Scientist: An aspartate in one of the target's loops sits against two of the binder's arginines. The target is an alginate lyase 2 domain-containing protein from Actinomycetes, and our starting design is a 68-residue minibinder.

Target: MQWILAPVLVFGTLTPLPVAAPQPACGHPAQVLDLKSWKLTLPTGSKGHPTEVKQPALATYEAAPWFTPDAQCDGVRFRAAVNGVTTSGSGYPRSELREMSPDGSREASWSTTSGTSTLEVDEAVTHLPRTKDHVVTAQIHDRDEDVTVFRLEGSKLYVTKGDDTHYRLVTSDYRLGTRFRARFVAGGGQVRAYYNDHLVATTSVDSSGDYFKAGVYTQANCGNSEPCSADNYGEVTVYGLRVSHQG

Starting binder: VTADDLRRFLERFRAAYPEVTKNKDMDFAVRMLRLFMDQNGVRSLEDLDRLAREGPERLRKALRKLQR

Backbone model:
């Protein structure tokens, strides 16, 4: 009489490979990033009057393809195409956060000479527009003008000083999708900029009415980049976002 | 408003603010000025001249940003 070896077949548990771990629903961008102290400007709306989203609406807001969680649910994609709506003071489109008070009720306004103000953004540039392949990813802006920003031009990442868009070269070999930490530390009449925790610029500046911005500010439009279509865009994925003020 | 009108405007304006069109060809600068005018509802040379008289710093800043 035979043995039970045949029961090995019964382990029809030779069944298919295990199911991949479920992909959780990301929910909204505000479930990925802490957006309480921010408002959003989008490249949508009417000419000179882009869509703005404030708290509390921002807490549940999503707008593909401009502002949506990434596929891994560990970041938020900010996208602005060259044909996007712009503000009246700029000819370039954005999907970009503007710093607000801690509760999101008022626009942030600080100074480079009072206390210490810090922005840290864990991010990657994930797409560039064609022809003029330039984006801004993070800014200090005062009441009137940008003070200093992180600007990518092709593979060259810069920290700027006002109109000097090439003030400091951070790296010349940036590859799209490479994740990095950008950090601004403002205080004592200066701004220190860090790339992956390395100091890359110190800028003397005495300004007031200051605030941070983060996301994508595409530095191209239909006047200097073709095709004039939604497929021609800048994109930044933000994986971490933190603002602090001390003093 | 013709391209030549806008070129002549920019030649006058850049005399006071040379950084506005520095290192840019004039055809590009004219296209940026048309884009500014459209975005701000400026429809005539008279309105553009008035804007430049009354708010030259705003116009300078906007044109500089478009050329970055």
């Amino acid at each position: 009489m035979q043995w039970i070896l045949a029961p090995v077949l019964v382990f029809g548990t030779l069944t298919p490979l295990p199911v991949a771990a479920p992909q959780p629903a990301c929910g909204h961008p505000a479930q990925v990033l802490d957006l309480k102290s921010w408002k959003l400007t989008l490249p949508t709306g009417s000419k000179g009057h882009p869509t703005e989203v404030k708290q509390p609406a921002l807490a549940t807001y999503e707008a593909a393809p401009w502002f949506t969680p990434d596929a891994q649910c560990d970041g938020v994609r900010f996208r602005a195409a060259v044909n996007g709506v712009t503000t009246s003071g700029s000819g370039y489109p954005r999907s970009e956060l503007r710093e607000m008070s801690p509760d999101g009720s008022r626009e942030a306004s600080w100074s480079t000479t009072s206390g210490t103000s810090t922005l840290e953004v864990d991010e990657a540039v994930t797409h560039l527009p064609r022809t003029k392949d330039h984006v801004v990813t993070a800014q200090i802006h005062d009441r009137d003008e940008d003070v200093t920003v992180f600007r990518l031009e092709g593979s060259k990442l810069y920290v700027t000083k006002g109109d000097d868009t090439h003030y400091r070269l951070v790296t010349s070999d940036y590859r799209l999708g490479t994740r990095f930490r950008a950090r601004f530390v403002a205080g004592g009449g200066q701004v220190r900029a860090y790339y992956n925790d390395h100091l890359v610029a110190t800028t003397s500046v005495d300004s007031s009415g200051d605030y941070f911005k983060a996301g994508v500010y595409t530095q191209a439009n239909c006047g200097n980049s073709e095709p004039c279509s939604a497929d021609n865009y800048g994109e930044v994925t933000v994986y971490g976002l933190r603002v602090s003020h001390q003093g | 408003v013709t391209a030549d009108d806008l070129r002549r405007f920019l030649e006058r304006f850049r005399a006071a603010y040379p950084e506005v069109t520095k290192n840019k060809d004039m055809d590009f600068a004219v296209r940026m000025l048309r884009l500014f005018m459209d975005q701000n509802g400026v429809r005539s040379l008279e309105d553009l001249d008035r804007l430049a008289r009354e708010g030259p710093e705003r116009l300078r800043k906007a044109l500089r940003k478009l050329q970055r």

Colleague: That aspartate is the target's D163, in a site made almost entirely of loops. Every structure and effect here is computed, not measured. Replaced residues always belong to the binder, and the partners they touch belong to the target.

Scientist: R64, on helix 4, forms a salt bridge with D163. The terminal R68 bridges to D146 and D163, and its backbone hydrogen-bonds to K132 and R151. If R64N/R68F were made, would binding suffer?

Colleague: Yes, predicted binding suffers, and no reliable pose emerges. Removing two positive charges beside those aspartates is the likely cause.

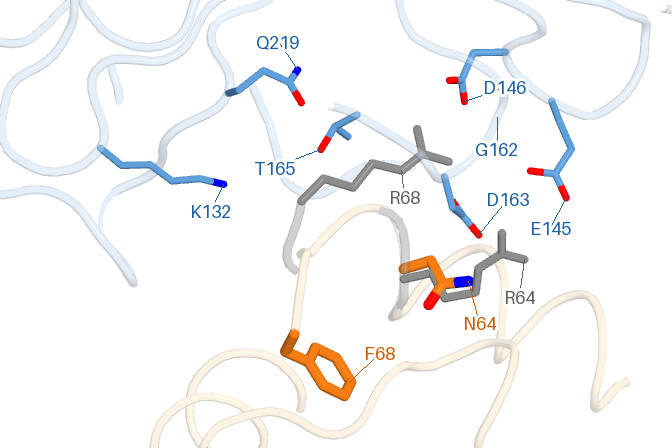
R64N/R68F overlaid on the earlier pose near D146 and D163, with old side chains gray, new ones orange and target residues blue. These views use one predicted model apiece and draw its polar contacts as dashes; the text counts only contacts that most of the models share.

Scientist: F28Y/E57V/R64Q/R68T changes the same arginines and two residues without steady contacts. Could you check whether it makes a stronger partner than the running best?

Colleague: A weaker one is predicted, with its placement uncertain. Glutamine and threonine can hydrogen-bond, but probably cannot stand in for the charges.

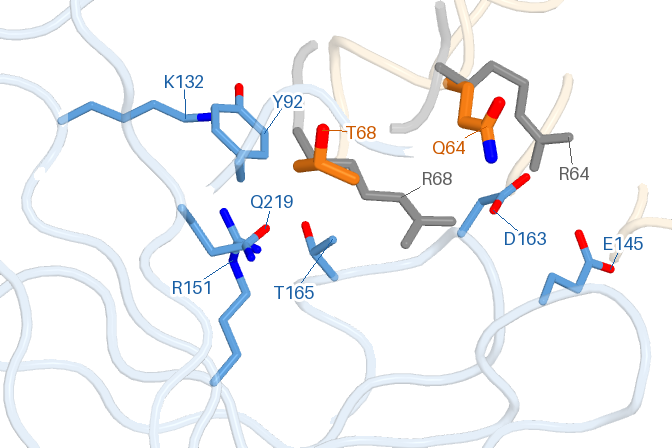
R64Q and R68T near the target's E145, R151 and D163.

Scientist: L66 rests on G91 and makes a backbone hydrogen bond to Y92. Evaluate R64N/L66T: better, worse or equivalent?

Colleague: A worse binder, computationally, with no dependable pose. Keeping R68 is not enough; the lost R64 charge, the smaller residue at 66 or both may be responsible.

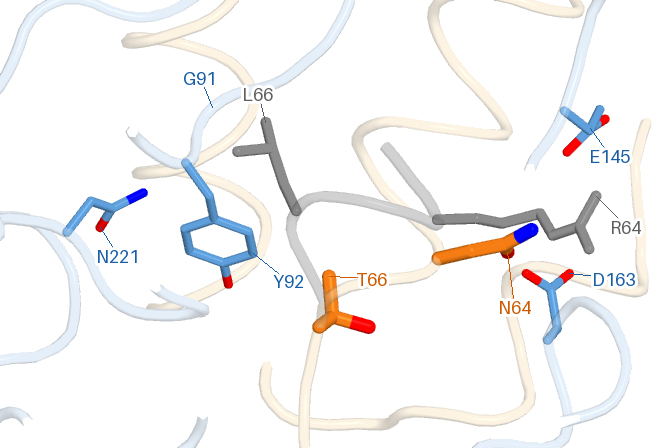
R64N/L66T overlaid on the earlier pose near G91, Y92 and D163.

Scientist: On helix 2, L35 lies against N221 and Q39 against G91. Is binding impaired by L35M/Q39N?

Colleague: Not at all; it is predicted to be greatly enhanced, and this becomes the running best. M35 settles on G91, while N39 hydrogen-bonds to T86 and the backbones of G48 and T87. The binder's F28, M32 and N40 gain packing, though its R60 loses a bridge to E145. Flexible methionine and a shorter amide may let the helix sit closer, but neither earns the credit alone.

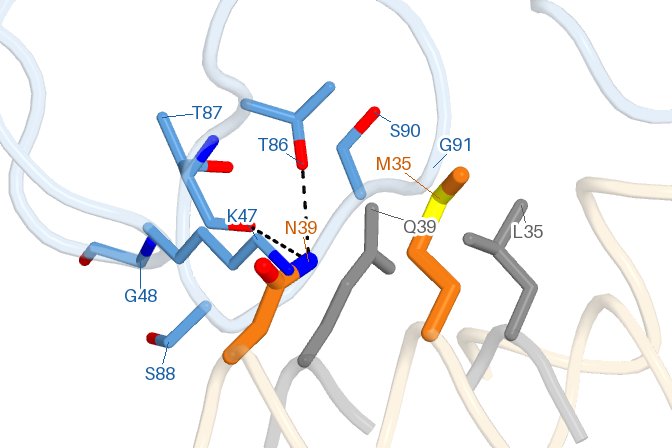
L35M/Q39N beside the target's G48, T86, T87 and G91.

Scientist: F28 now touches G223 and N224, R64 bridges to E145 and D163, K65 to D146, and R68 to both aspartates. I'm worried F28E/R64Q/K65G/R68A might wreck binding. Should I be?

Colleague: Yes, binding is predicted to worsen sharply, and the pose is unresolved. Three positive charges disappear opposite an acidic patch, which may be reason enough.

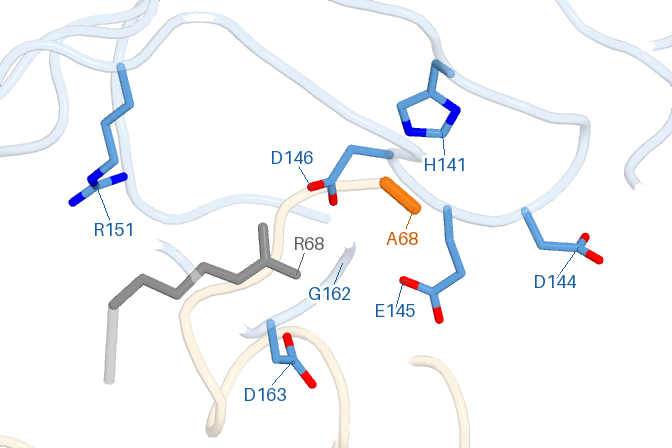
R68A overlaid on the earlier pose near D146, R151 and D163.

Scientist: Does M35L/N39R hurt binding? It replaces the methionine on G91 and the asparagine bonded to G48, T86 and T87.

Colleague: Yes, it hurts badly in the prediction, leaving no trustworthy pose. Arginine may be too long for the asparagine's niche, though the return to leucine could also matter.

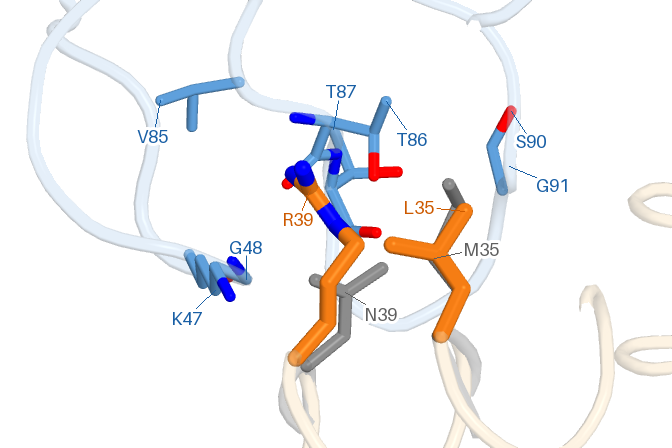
M35L/N39R overlaid on the earlier pose near T86, T87 and G91.

Scientist: M32 touches N221, L66 covers G91 and Y92, and K65 and R68 both reach D146. Would binding suffer with M32Q/K65R/L66Y/R68S?

Colleague: Yes, the expected loss is large. Q32 only grazes the target, R65 turns to D144 and E145, and Y66 hydrogen-bonds to the backbones of T87, S88 and S90. S68 makes only backbone bonds. These contacts apparently cannot repay the missing salt bridges and altered packing.

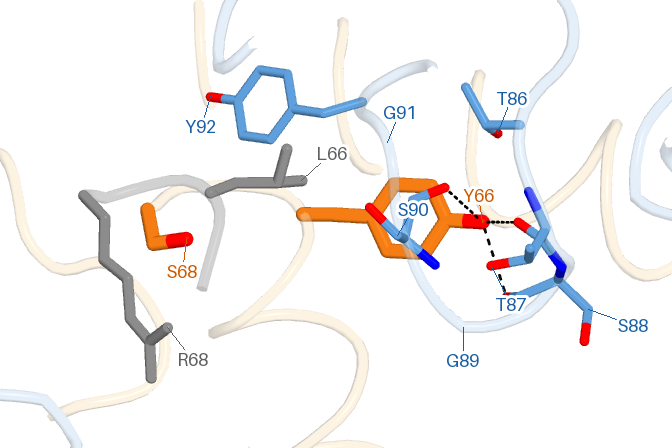
L66Y and R68S with the target's loop from T86 to Y92.

Scientist: R31 hydrogen-bonds to the backbone of G223, and R68 pairs with the aspartates. Does R31H/R68E give a stronger partner?

Colleague: No, a much weaker one is predicted, without a credible pose. Glutamate would probably repel D146 and D163, and histidine may fall short of G223.

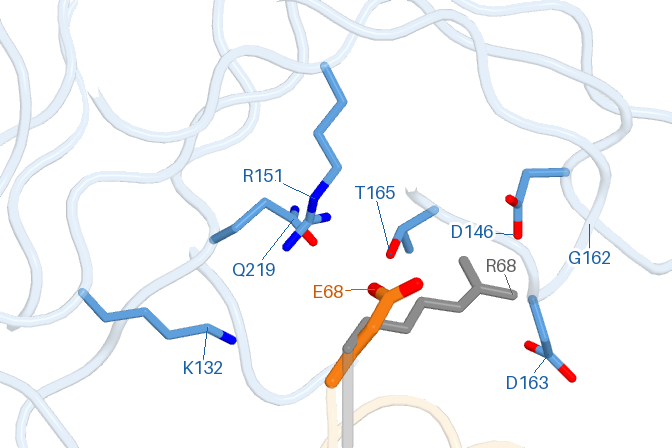
R68E overlaid on the earlier pose near K132, D146 and D163.

Scientist: D38 bridges to K47, N40 bonds to the backbone of S88, and M35 and N39 hold G91 and T86. How would you rate M35L/D38E/N39R/N40D?

Colleague: A far worse binder as modelled, with no settled placement. It contains the unfavorable pair from round six, so it says little about the two acidic replacements.

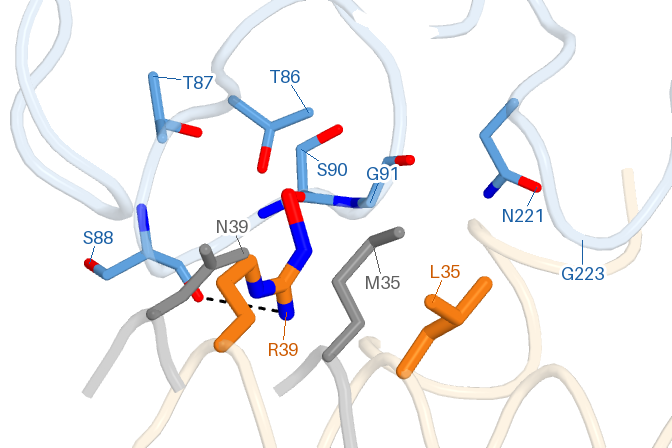
M35L and N39R near the target's T86, S88 and G91.

Scientist: K61 lies against E145 and bonds to the backbone of D144, while R68 also rests on T165. Is binding impaired by K61N/R68Y?

Colleague: Yes, heavily, according to the prediction, and the pose is uncertain. Tyrosine offers bulk, but both replacements remove charge that seems to suit these acidic loops.

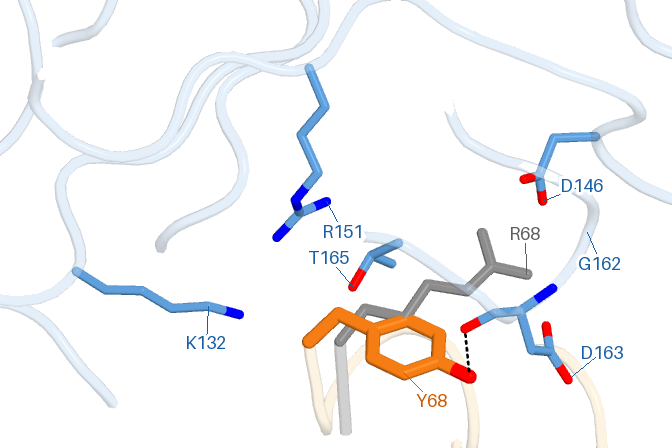
R68Y near the target's D146, D163 and T165.

Scientist: F28 touches G223 and N224, R64 bridges to E145 and D163, and D49 and Q67 have no steady partners. Should F28Y/D49R/R64K/Q67G worry me?

Colleague: No, it is predicted to enhance binding greatly, and becomes the running best. Y28 adds a hydrogen bond to N224, and K64 keeps both salt bridges. M32 moves from N221 to G223, M35 leaves G91, and D38 loses K47. The new hydroxyl plausibly helps, although F28Y is also in round two's weaker design, which lacks both arginines. R49 and G67 make no steady contacts, so their contribution is unexplained.

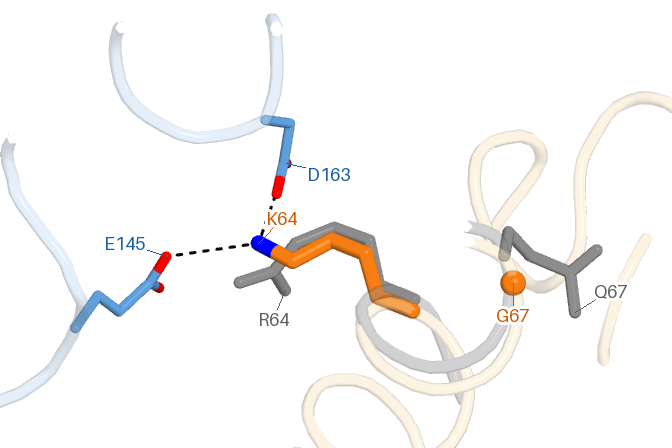
R64K and Q67G with the target's E145 and D163.

Scientist: K61 still lies against E145, and R68 still bridges both aspartates. Does K61R/R68H hurt?

Colleague: Yes, predicted binding drops steeply. R61 touches D144 and E145. H68 keeps the backbone bond to K132 and the packing on D163 and T165, but forms no salt bridges. Histidine is mostly neutral, so filling the space seems insufficient.

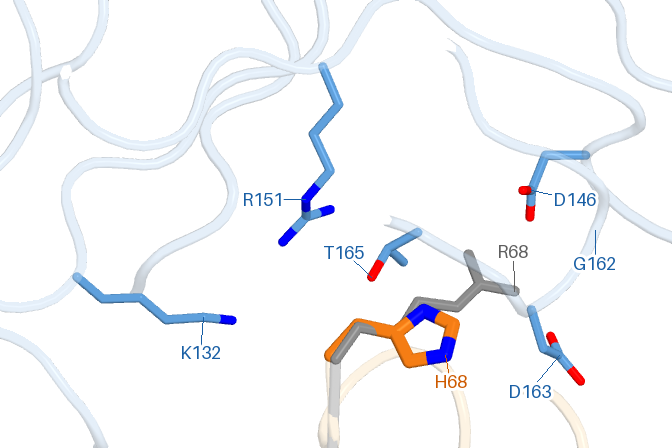
R68H near the target's K132, D146, D163 and T165.

Scientist: R31 bonds to G223, N39 to T86 and N40 to S88, while K64 bridges to E145 and D163. Would R31D/N39R/N40E/K64R make binding suffer?

Colleague: Yes, severely in the model. The binder shifts, D31 and E40 find no steady partners, R39 bonds to S88, and Y28 loses N224. R64 retains both bridges, so the trouble probably lies on helix 2.

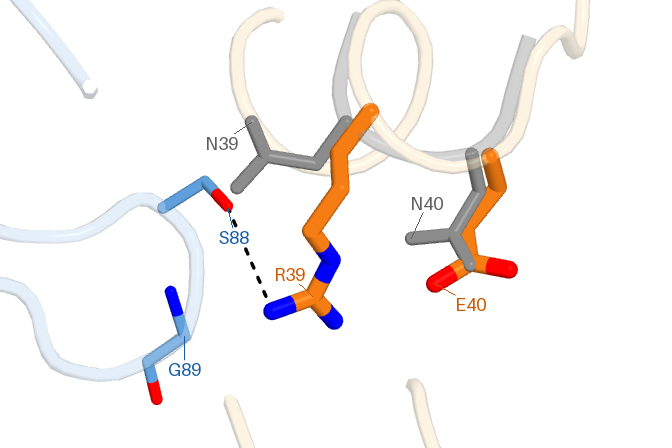
N39R and N40E near S88 and G89, with the old binder overlaid on the new pose.

Scientist: Y28 bonds to N224 and N40 to S88; V42 has no steady contact, and K65 now just brushes G89 and Y92. Is Y28F/N40Y/V42I/K65R a stronger partner?

Colleague: No, it is expected to be much weaker, with no convincing pose. Losing the hydroxyl at 28 or crowding S88 with a ring could each contribute.

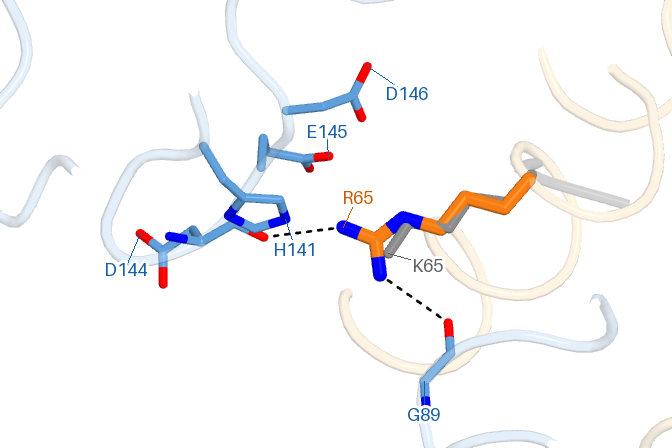
K65R near the target's G89, D144, E145 and D146.

Scientist: L66 sits on G91 and Y92, and R68 on D146, D163 and T165. What is your verdict on L66M/R68L?

Colleague: A far worse binder, by prediction. The pose shifts, M66 lies on S90 and G91 without the Y92 bond, and L68 makes no steady contact. The binder's R60 reaches D163, but apparently cannot compensate.

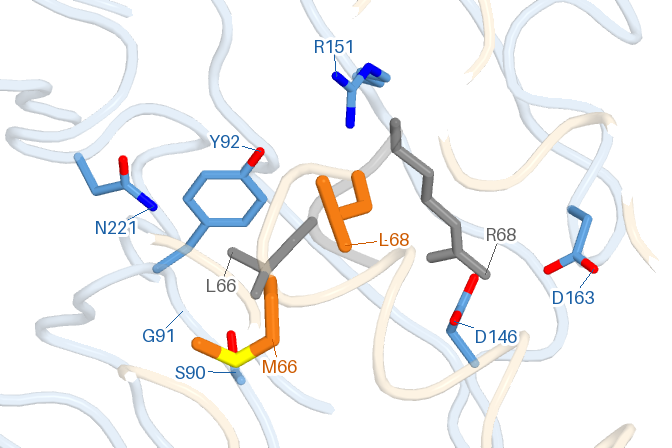
L66M/R68L near the target's G91, Y92, D146 and D163.

Scientist: Which design comes out best overall?

Colleague: Round eleven's, carrying F28Y/L35M/Q39N/D49R/R64K/Q67G. Its interface is confidently modelled, and its predicted binding is far better than the start's.

Final binder: VTADDLRRFLERFRAAYPEVTKNKDMDYAVRMLRMFMDNNGVRSLEDLRRLAREGPERLRKALKKLGR

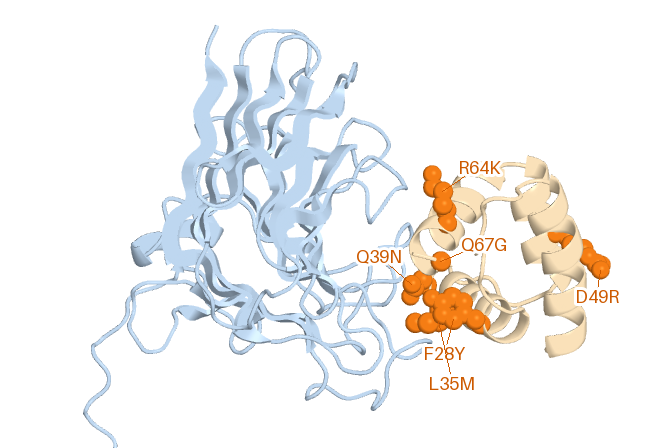
The final complex, with the target pale blue, the binder pale orange and side chains that differ from the start as orange spheres.

Scientist: So what does this target want from a binder?

Colleague: The predictions favor positive charge facing its E145, D146 and D163, supplied by the binder's K61, lysine or arginine at 64, and R68. Every design replacing R68 fares worse, though always alongside other changes. They also favor leucine at 66, against the target's G91 and Y92.

On helix 2, they favor hydrogen bonds from Y28 to N224, R31 to G223, N39 to T86 and N40 to S88, with methionines at 32 and 35 lying on G223 and N221. Since replacements come in groups, individual preferences remain inferences. The predictions argue against neutral or acidic residues at 64 and 68, and against long or charged replacements for the asparagines at 39 and 40.